The target is an RTX toxin-activating lysine-acyltransferase from a Nitrospirota bacterium.

Target sequence: MRHASDIRRTVMTDQRPTDRVSAPEGDRMPSRSGGENQETAAAAVNAALLGEIAWLMMRSPVHRHLFLADLEWLVAPPLKLKQFRLFRRDRVPVAFVSWGLLTDEVEQRVVNGVWRLQPGDWKAGDRLWVVDVVAPYGGLDAITEDLRKRVFPDRTFKVLRPASEGGRPFVEELRGVQVT

Starting binder: MSEYEYMMLKIYLPIMIEEIIEILKGSDEETVEFLEKLKELAKDASPEEIFKILKAVESIAYKNR

The predicted pose of the binder on its target:
Amino acid sequence: MRHASDIRRTVMTDQRPTDRVSAPEGDRMPSRSGGENQETAAAAVNAALLGEIAWLMMRSPVHRHLFLADLEWLVAPPLKLKQFRLFRRDRVPVAFVSWGLLTDEVEQRVVNGVWRLQPGDWKAGDRLWVVDVVAPYGGLDAITEDLRKRVFPDRTFKVLRPASEGGRPFVEELRGVQVT
Amino acid sequence: MSEYEYMMLKIYLPIMIEEIIEILKGSDEETVEFLEKLKELAKDASPEEIFKILKAVESIAYKNR
Repeated sequence: MRHASDIRRTVMTDQRPTDRVSAPEGDRMPSRSGGENQETAAAAVNAALLGEIAWLMMRSPVHRHLFLADLEWLVAPPLKLKQFRLFRRDRVPVAFVSWGLLTDEVEQRVVNGVWRLQPGDWKAGDRLWVVDVVAPYGGLDAITEDLRKRVFPDRTFKVLRPASEGGRPFVEELRGVQVT
Repeated sequence: MSEYEYMMLKIYLPIMIEEIIEILKGSDEETVEFLEKLKELAKDASPEEIFKILKAVESIAYKNR
């Protein structure tokens, strides 16, 4: 248990041949190591990934006003759960989408305008909702199409849509391209 | 601002207000009462009004840091 110096030495020095001779920097660890190591590696990557998402949020006319503490409920849970998609153009982040699997009770709150989720709400039921979209450069239609074609091809999911002329937002149900 | 941005601001601004209220509750009840009124106003605020509310909220947040 007490090998923190070995862990830090491994992280802070060149890669040891016995660990990963040809492992590229920044790639996810191969999943052959077992579930606990895979989840630990995913957790370690969260900080770098969080930085990219925060960078996008700084560009968003709305998200830039959120508090740093809001990352704990709005961003960290979907990252930990792998319930997100980060879009890139030429290796530069351009959009971030997150989703939740909500209970009936949480969905009722969201429909009534209470959008604040608790960390446990993100994967507690089977009501699939797009929770957040950070797209400061536009492309909402392309993001939606990617969700329907690649992320949720055989499921339905819900999004909140703006109404014209300042009306109340409404819920739209979208179908993956393979849903009959 | 776009309709999408306006919608998102209407969603997030009440959350920001509640977070500040939780910080000030028990110590600055006059500001808490004002923030509660802003939260109610934000529900039906126009794009111009919601931006003014946002600026007021930011001013309070920075003054109390």

All structures and binding outcomes here were computed, and none was measured.

## Trial 1

Binder Tyr4 went to Glu and Glu58 to Leu. Tyr4, in helix 1, had hydrogen-bonded to the target's Val133 backbone and rested against its Leu140 and Pro162. Glu58, in helix 3, had hydrogen-bonded to target His65. Predicted affinity fell far below that of the starting design. No reliable placement emerged, so the contacts could not explain the loss.

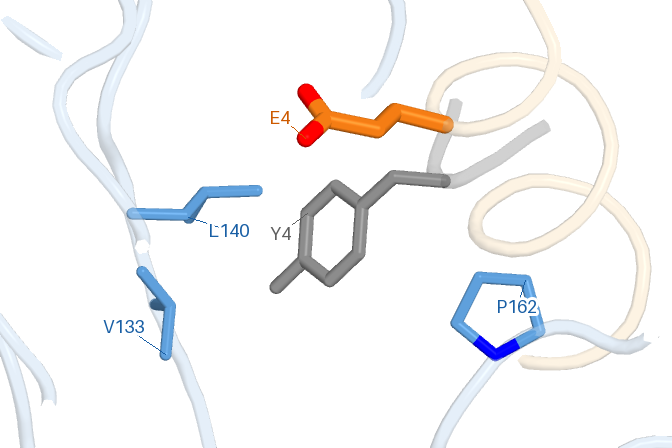
Tyr4 to Glu laid onto the earlier pose near target Val133, Leu140 and Pro162, with the old side chain gray, the new orange and the target blue. Here and below, any dashes link polar atoms that lie close in one sampled model; the description keeps to bonds found in a majority of the models.

## Trial 2

The starting binder took Tyr4 to Ala, Tyr6 to Thr and Met16 to Phe. Tyr6 had grazed target Gly166, while Met16 had lain across target His65, Leu66 and Phe67. The bottom line was much poorer predicted binding. In a shifted pose, Ala4 kept only target Leu140, Phe16 kept only His65, and Thr6 had no lasting partner. Thinner packing at either 4 or 16 could have been responsible.

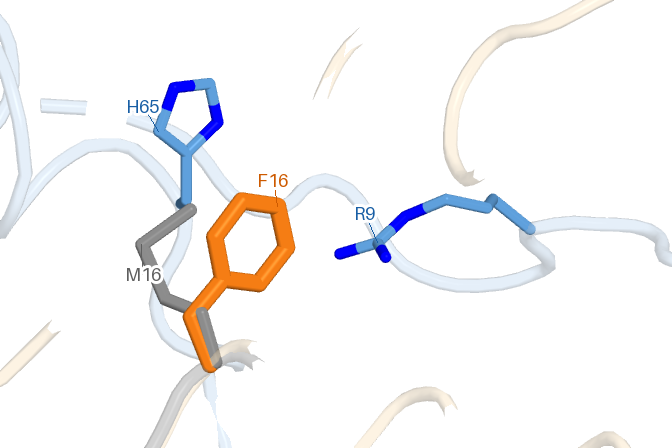
Met16 to Phe near target Arg9 and His65, with the old binder laid onto the new pose.

## Trial 3

Binder Met8, which touched target Val62, went to Ile, and Leu54, which touched target His65, went to Thr. The modelled interaction weakened greatly. Ile8 added target His63, but Thr54 lost His65, and the binder shifted, pulling its Met7 off target Leu160 and Arg161. Both new residues branch near the backbone, which may have suited these helices poorly.

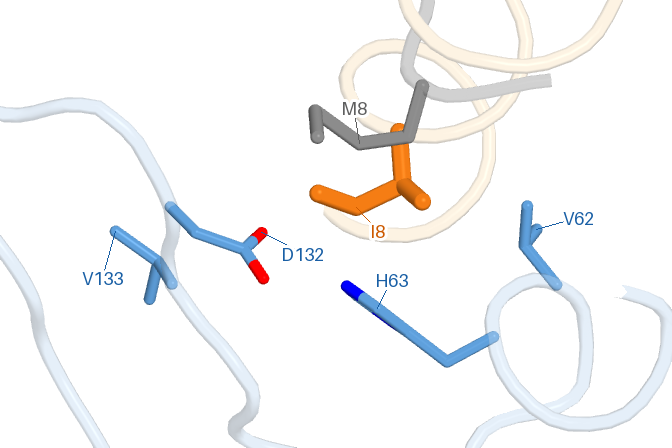
Met8 to Ile beside target Val62, His63, Asp132 and Val133.

## Trial 4

Binder Tyr4 went to Ile, and Ile20, a neighbor of target Phe67, went to Tyr. The predicted outcome was a large loss of affinity. The pose moved, with Tyr20 still on Phe67 and Ile4 reaching only target Leu140. Hydrophobic bulk apparently could not replace the tyrosine's reach and hydrogen bond, though Tyr20 may have contributed.

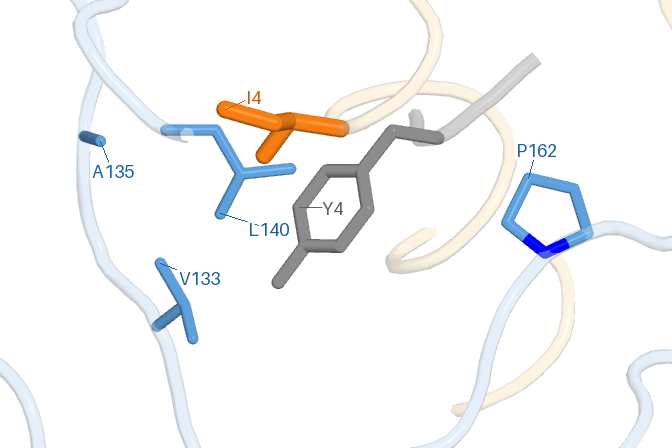
Tyr4 to Ile near target Val133, Ala135, Leu140 and Pro162.

## Trial 5

Binder Glu3, which lay against target Pro162, went to Pro, and Glu58, the partner of target His65, went to Tyr. The pair improved predicted binding and was carried forward. Pro3 kept its predecessor's contact, while Tyr58 leaned on His65 and hydrogen-bonded to both its side chain and backbone. That fuller engagement may have helped, as may proline's good fit at the start of a helix.

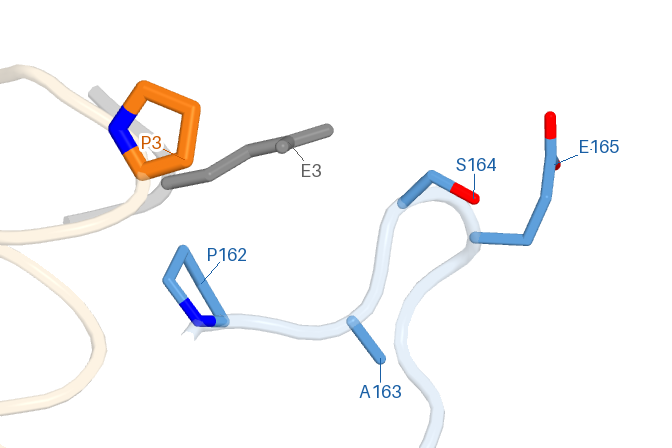
Glu3 to Pro beside target Pro162, Ala163, Ser164 and Glu165.

## Trial 6

The binder's edits were Glu5 to Arg, Met7 to Val and Ala61 to Phe. Glu5 had touched target Pro61 and Val62, Met7 had spanned target Leu160, Arg161, Pro162 and Pro169, and Ala61 had met target Phe67. Computed affinity trailed far behind the best design so far. The pose shifted, and although Arg5 and Phe61 kept the old partners, Val7 reached only the prolines. Valine was probably too short for this patch.

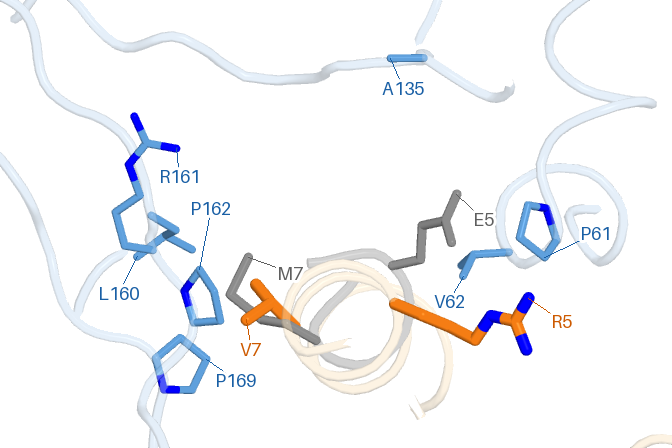
Met7 to Val and Glu5 to Arg among target Pro61, Val62, Ala135, Leu160, Arg161, Pro162 and Pro169.

## Trial 7

Binder Glu5 went to Gln, Tyr12 to Asn and Glu19 to Asp. Tyr12 had nestled among target Val62, Leu66, Trp73 and Leu74 and hydrogen-bonded to Asp132. Glu19 had formed a salt bridge with target Arg116, close to Asp70. The net result was much poorer predicted binding. In the shifted pose, Asp19 kept the bridge, Gln5 only brushed target Pro61 and Val62, and Asn12 lost Trp73, Leu74 and Asp132. Removing the ring from this largely hydrophobic pocket seemed the likeliest cause.

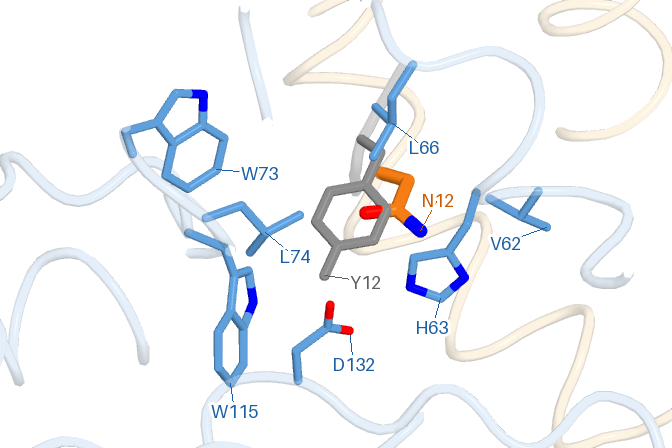
Tyr12 to Asn among target Val62, His63, Leu66, Trp73, Leu74, Trp115 and Asp132.

## Trial 8

Binder Met7 went to Val, Asp44 to Glu and Ala61 to Ile. Asp44, in helix 2, had only skimmed target Arg168, while Met7 and Ala61 sat as before. With these edits, the modelled interaction weakened sharply. Glu44 gained a salt bridge to Arg168 and Ile61 stayed on target Phe67, but Val7 again missed target Leu160 and Arg161. This pointed to the shortened residue 7, although both Val7 trials had also enlarged residue 61.

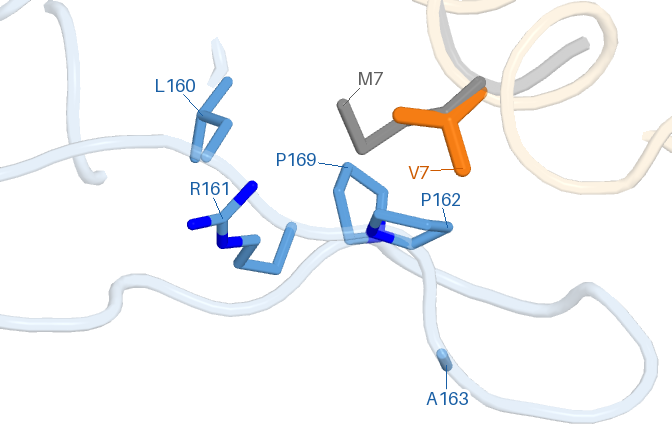
Met7 to Val beside target Leu160, Arg161, Pro162, Ala163 and Pro169.

## Trial 9

Binder Met8 went to Gln and Tyr62 to Ala. Met8 now only brushed target Val62, Trp115, Val131 and Asp132, and Tyr62 had no persistent contact. The prediction was essentially no change in affinity, and the edits were not kept. Gln8 touched Val62 and hydrogen-bonded to target Asp132 and the Val133 backbone, while Ala62 made no lasting contact. The new bonds may merely have repaid the cost of taking a polar group out of water.

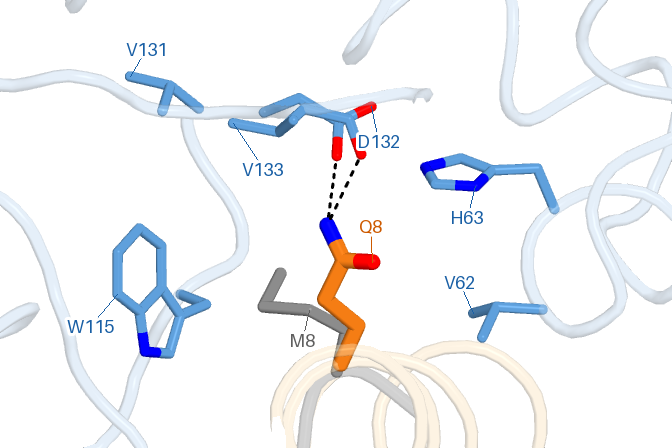
Met8 to Gln near target Val62, His63, Trp115, Val131, Asp132 and Val133.

## Trial 10

Binder Leu9, against target Val62, went to Ser, and Ile15, against target Trp73, Trp115 and Arg116, went to Lys. The edits greatly weakened predicted binding. The binder shifted, and Ser9 scarcely reached Val62. Lys15 left the tryptophans for a salt bridge with target Asp70, near the like-charged Arg116. An ion pair was probably poor compensation for the lost hydrophobic contact.

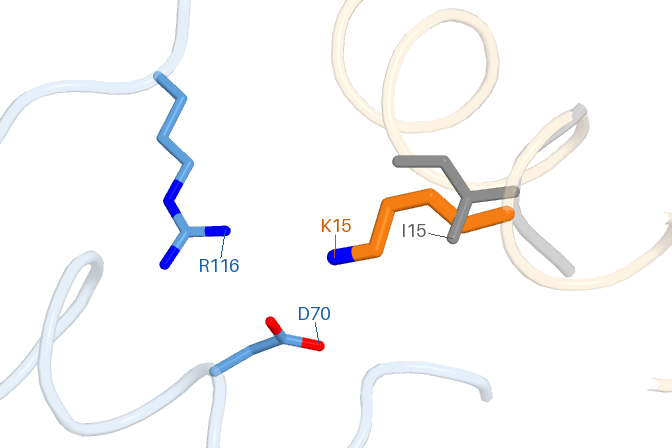
Ile15 to Lys near target Asp70 and Arg116, with the old binder laid onto the new pose.

## Trial 11

Binder Glu5 went to Leu, Leu54 to Phe and Ala61 to Ser. The old residues had touched the target loop running from Pro61 to Phe67. Predicted affinity was far below that of the best design so far. The binder could not be placed with confidence, leaving no contacts to explain why.

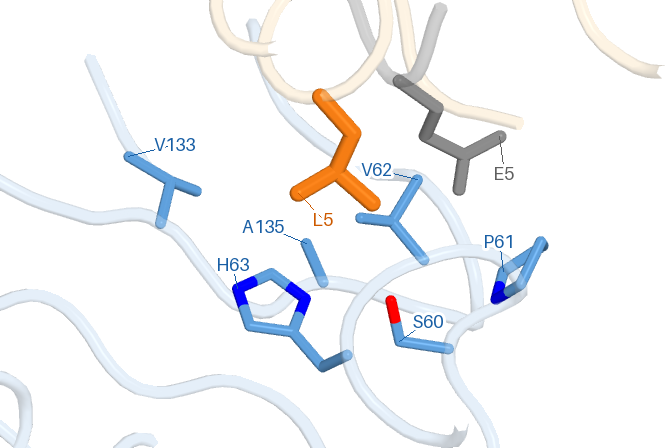
Glu5 to Leu near target Ser60, Pro61, Val62, His63, Val133 and Ala135.

## Trial 12

Binder Tyr12 went to Arg, Phe51 to Leu and Leu54 to Tyr. Tyr12 had occupied the pocket by target Leu74 and Asp132, while Phe51 had grazed target His65 and Leu54 had rested on it. The result was much poorer computed binding. The binder adopted a different pose, with Arg12 paired to target Asp70, Tyr54 hydrogen-bonded to His65 and Leu51 lacking a stable partner. Like asparagine, arginine seemed unable to fill the tyrosine's role.

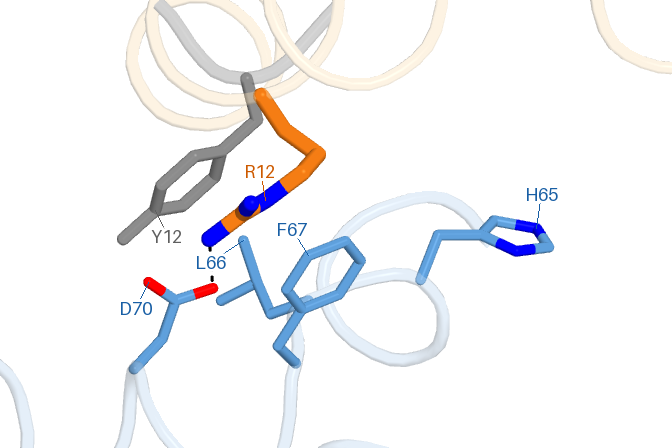
Tyr12 to Arg near target His65, Leu66, Phe67 and Asp70, with the old binder laid onto the new pose.

## Trial 13

Binder Lys10, which had no regular partner, went to Met, and Tyr58, hydrogen-bonded to target His65, went to Leu. The modelled interaction strengthened, and both edits were kept. Met10 reached target Pro169, and Leu58 stayed against His65 without hydrogen bonds. The pose shifted so that binder Tyr4 bonded to the backbone of target Val133 and Ala135. The added nonpolar contact and this reseating may have outweighed the lost bonds. Leu58 was thus tolerated here, casting suspicion on Glu4 in trial 1.

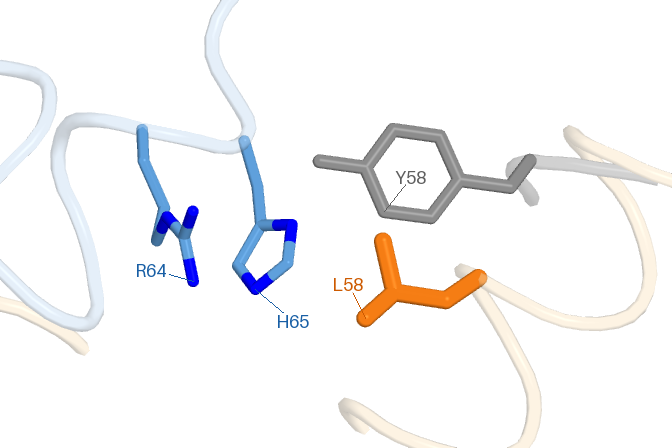
Tyr58 to Leu beside target Arg64 and His65.

## Trial 14

Binder Tyr4 went to Glu, Glu19 to Arg and Asp44 to Thr. Tyr4 had held the backbone of target Val133 and Ala135, Glu19 had paired with target Arg116, and Asp44 by now paired with target Arg168. The predicted outcome was a loss of affinity. Glu4 touched target Leu140 and Pro162 but lost the backbone bonds, Arg19 switched to target Asp70, and Thr44 gave up the bridge. Glutamate cannot donate hydrogen bonds as tyrosine does, which plausibly mattered.

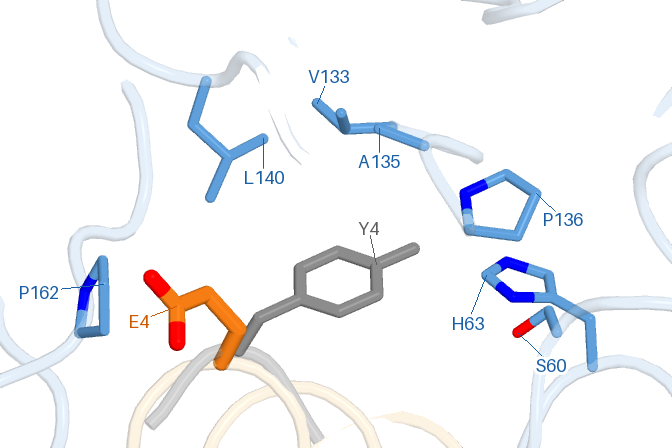
Tyr4 to Glu among target Ser60, His63, Val133, Ala135, Pro136, Leu140 and Pro162.

## Trial 15

Binder Met16, against target His65 and Leu66, went to Ile, and Glu19, the partner of target Arg116, went to Arg. The pair had little effect on predicted binding and was not kept. Ile16 preserved the contacts. Arg19 bridged to target Asp70 while lying near Arg116, which now paired with binder Glu22. With opposite target charges so close together, either charge at 19 apparently met both attraction and repulsion.

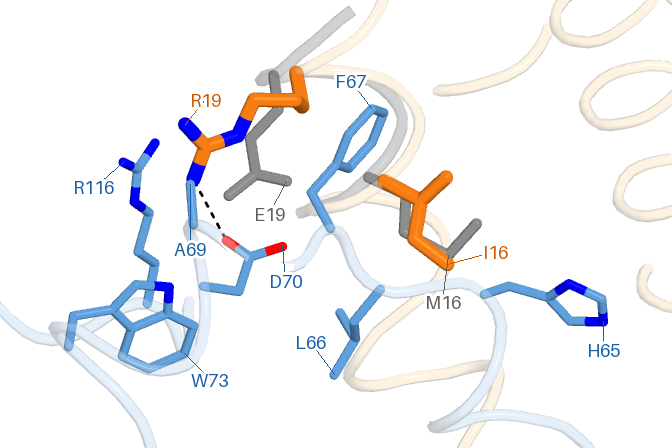
Glu19 to Arg and Met16 to Ile near target His65, Leu66, Phe67, Ala69, Asp70, Trp73 and Arg116.

## Trial 16

Binder Tyr4, still bonded to the target backbone, went to Met, as did Ile20, which only grazed target Phe67. Computed affinity trailed that of the best design so far. Met20 made firmer contact with Phe67, but Met4 kept only target Val133 and made no hydrogen bond. Losing the ring and hydroxyl was again the likelier explanation.

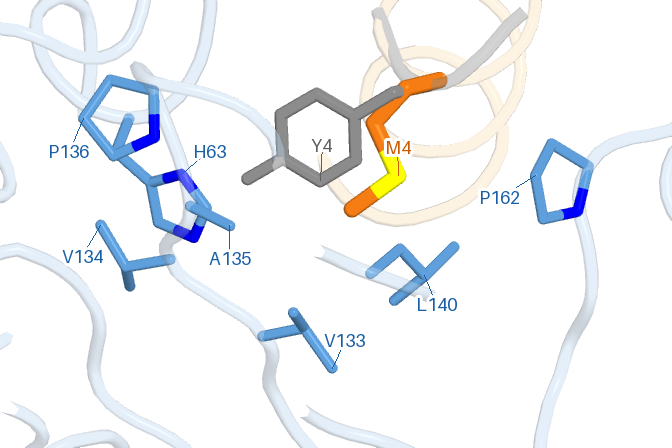
Tyr4 to Met among target His63, Val133, Val134, Ala135, Pro136, Leu140 and Pro162.

## Trial 17

Binder Asp44 went to Thr, Leu54 to Phe and Ala61 to Lys. Asp44 had bridged to target Arg168, while the other two no longer held the target consistently. The bottom line was improved predicted binding, and all three were kept. Thr44 lost the bridge, but Phe54 met target His65, and Lys61 hydrogen-bonded to the His65 backbone while lying along target Phe67. Binder Tyr62 also settled against His65. The longer side chains probably restored helix 3's hold on this loop, though no edit was tested alone.

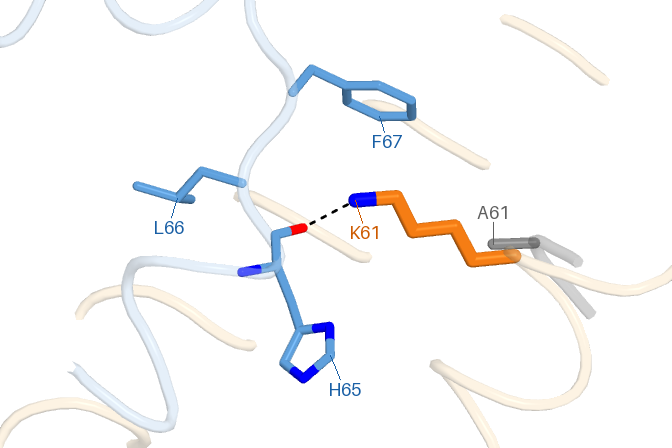
Ala61 to Lys beside target His65, Leu66 and Phe67.

## The best design

Trial 17 gave the best design, with a confidently modelled interface and far stronger predicted binding than the start. It carried Glu3 to Pro, Lys10 to Met, Asp44 to Thr, Leu54 to Phe, Glu58 to Leu and Ala61 to Lys.

Final binder: MSPYEYMMLMIYLPIMIEEIIEILKGSDEETVEFLEKLKELAKTASPEEIFKIFKAVLSIKYKNR

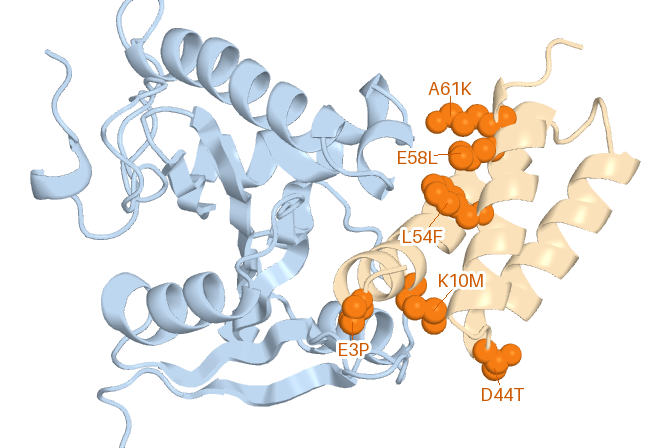
The final complex, with the target pale blue, the binder pale orange and side chains that differ from the start as orange spheres.

## What this target wants

Since edits always came in groups, these preferences are inferred. The predictions favor a largely hydrophobic face on binder helix 1, anchored by Tyr4 bonding to the backbone of target Val133 and Ala135, and by Tyr12 filling the pocket at target Leu66, Leu74 and Asp132. They favor long nonpolar side chains at binder positions 7 and 10 for the patch around target Pro169, and hydrophobic ones at 9, 15 and 16 for target Val62, the Trp73 and Trp115 pair, and Leu66, respectively. On helix 3, they favor side chains that reach the target's His65 to Phe67 loop, such as Phe54, Leu58 and Lys61.

They disfavor replacing either anchoring tyrosine, shortening Met7, or making positions 9 and 15 polar. Salt bridges appeared secondary, since binder position 19 tolerated either charge and predicted binding improved even as the bridge at 44 was lost.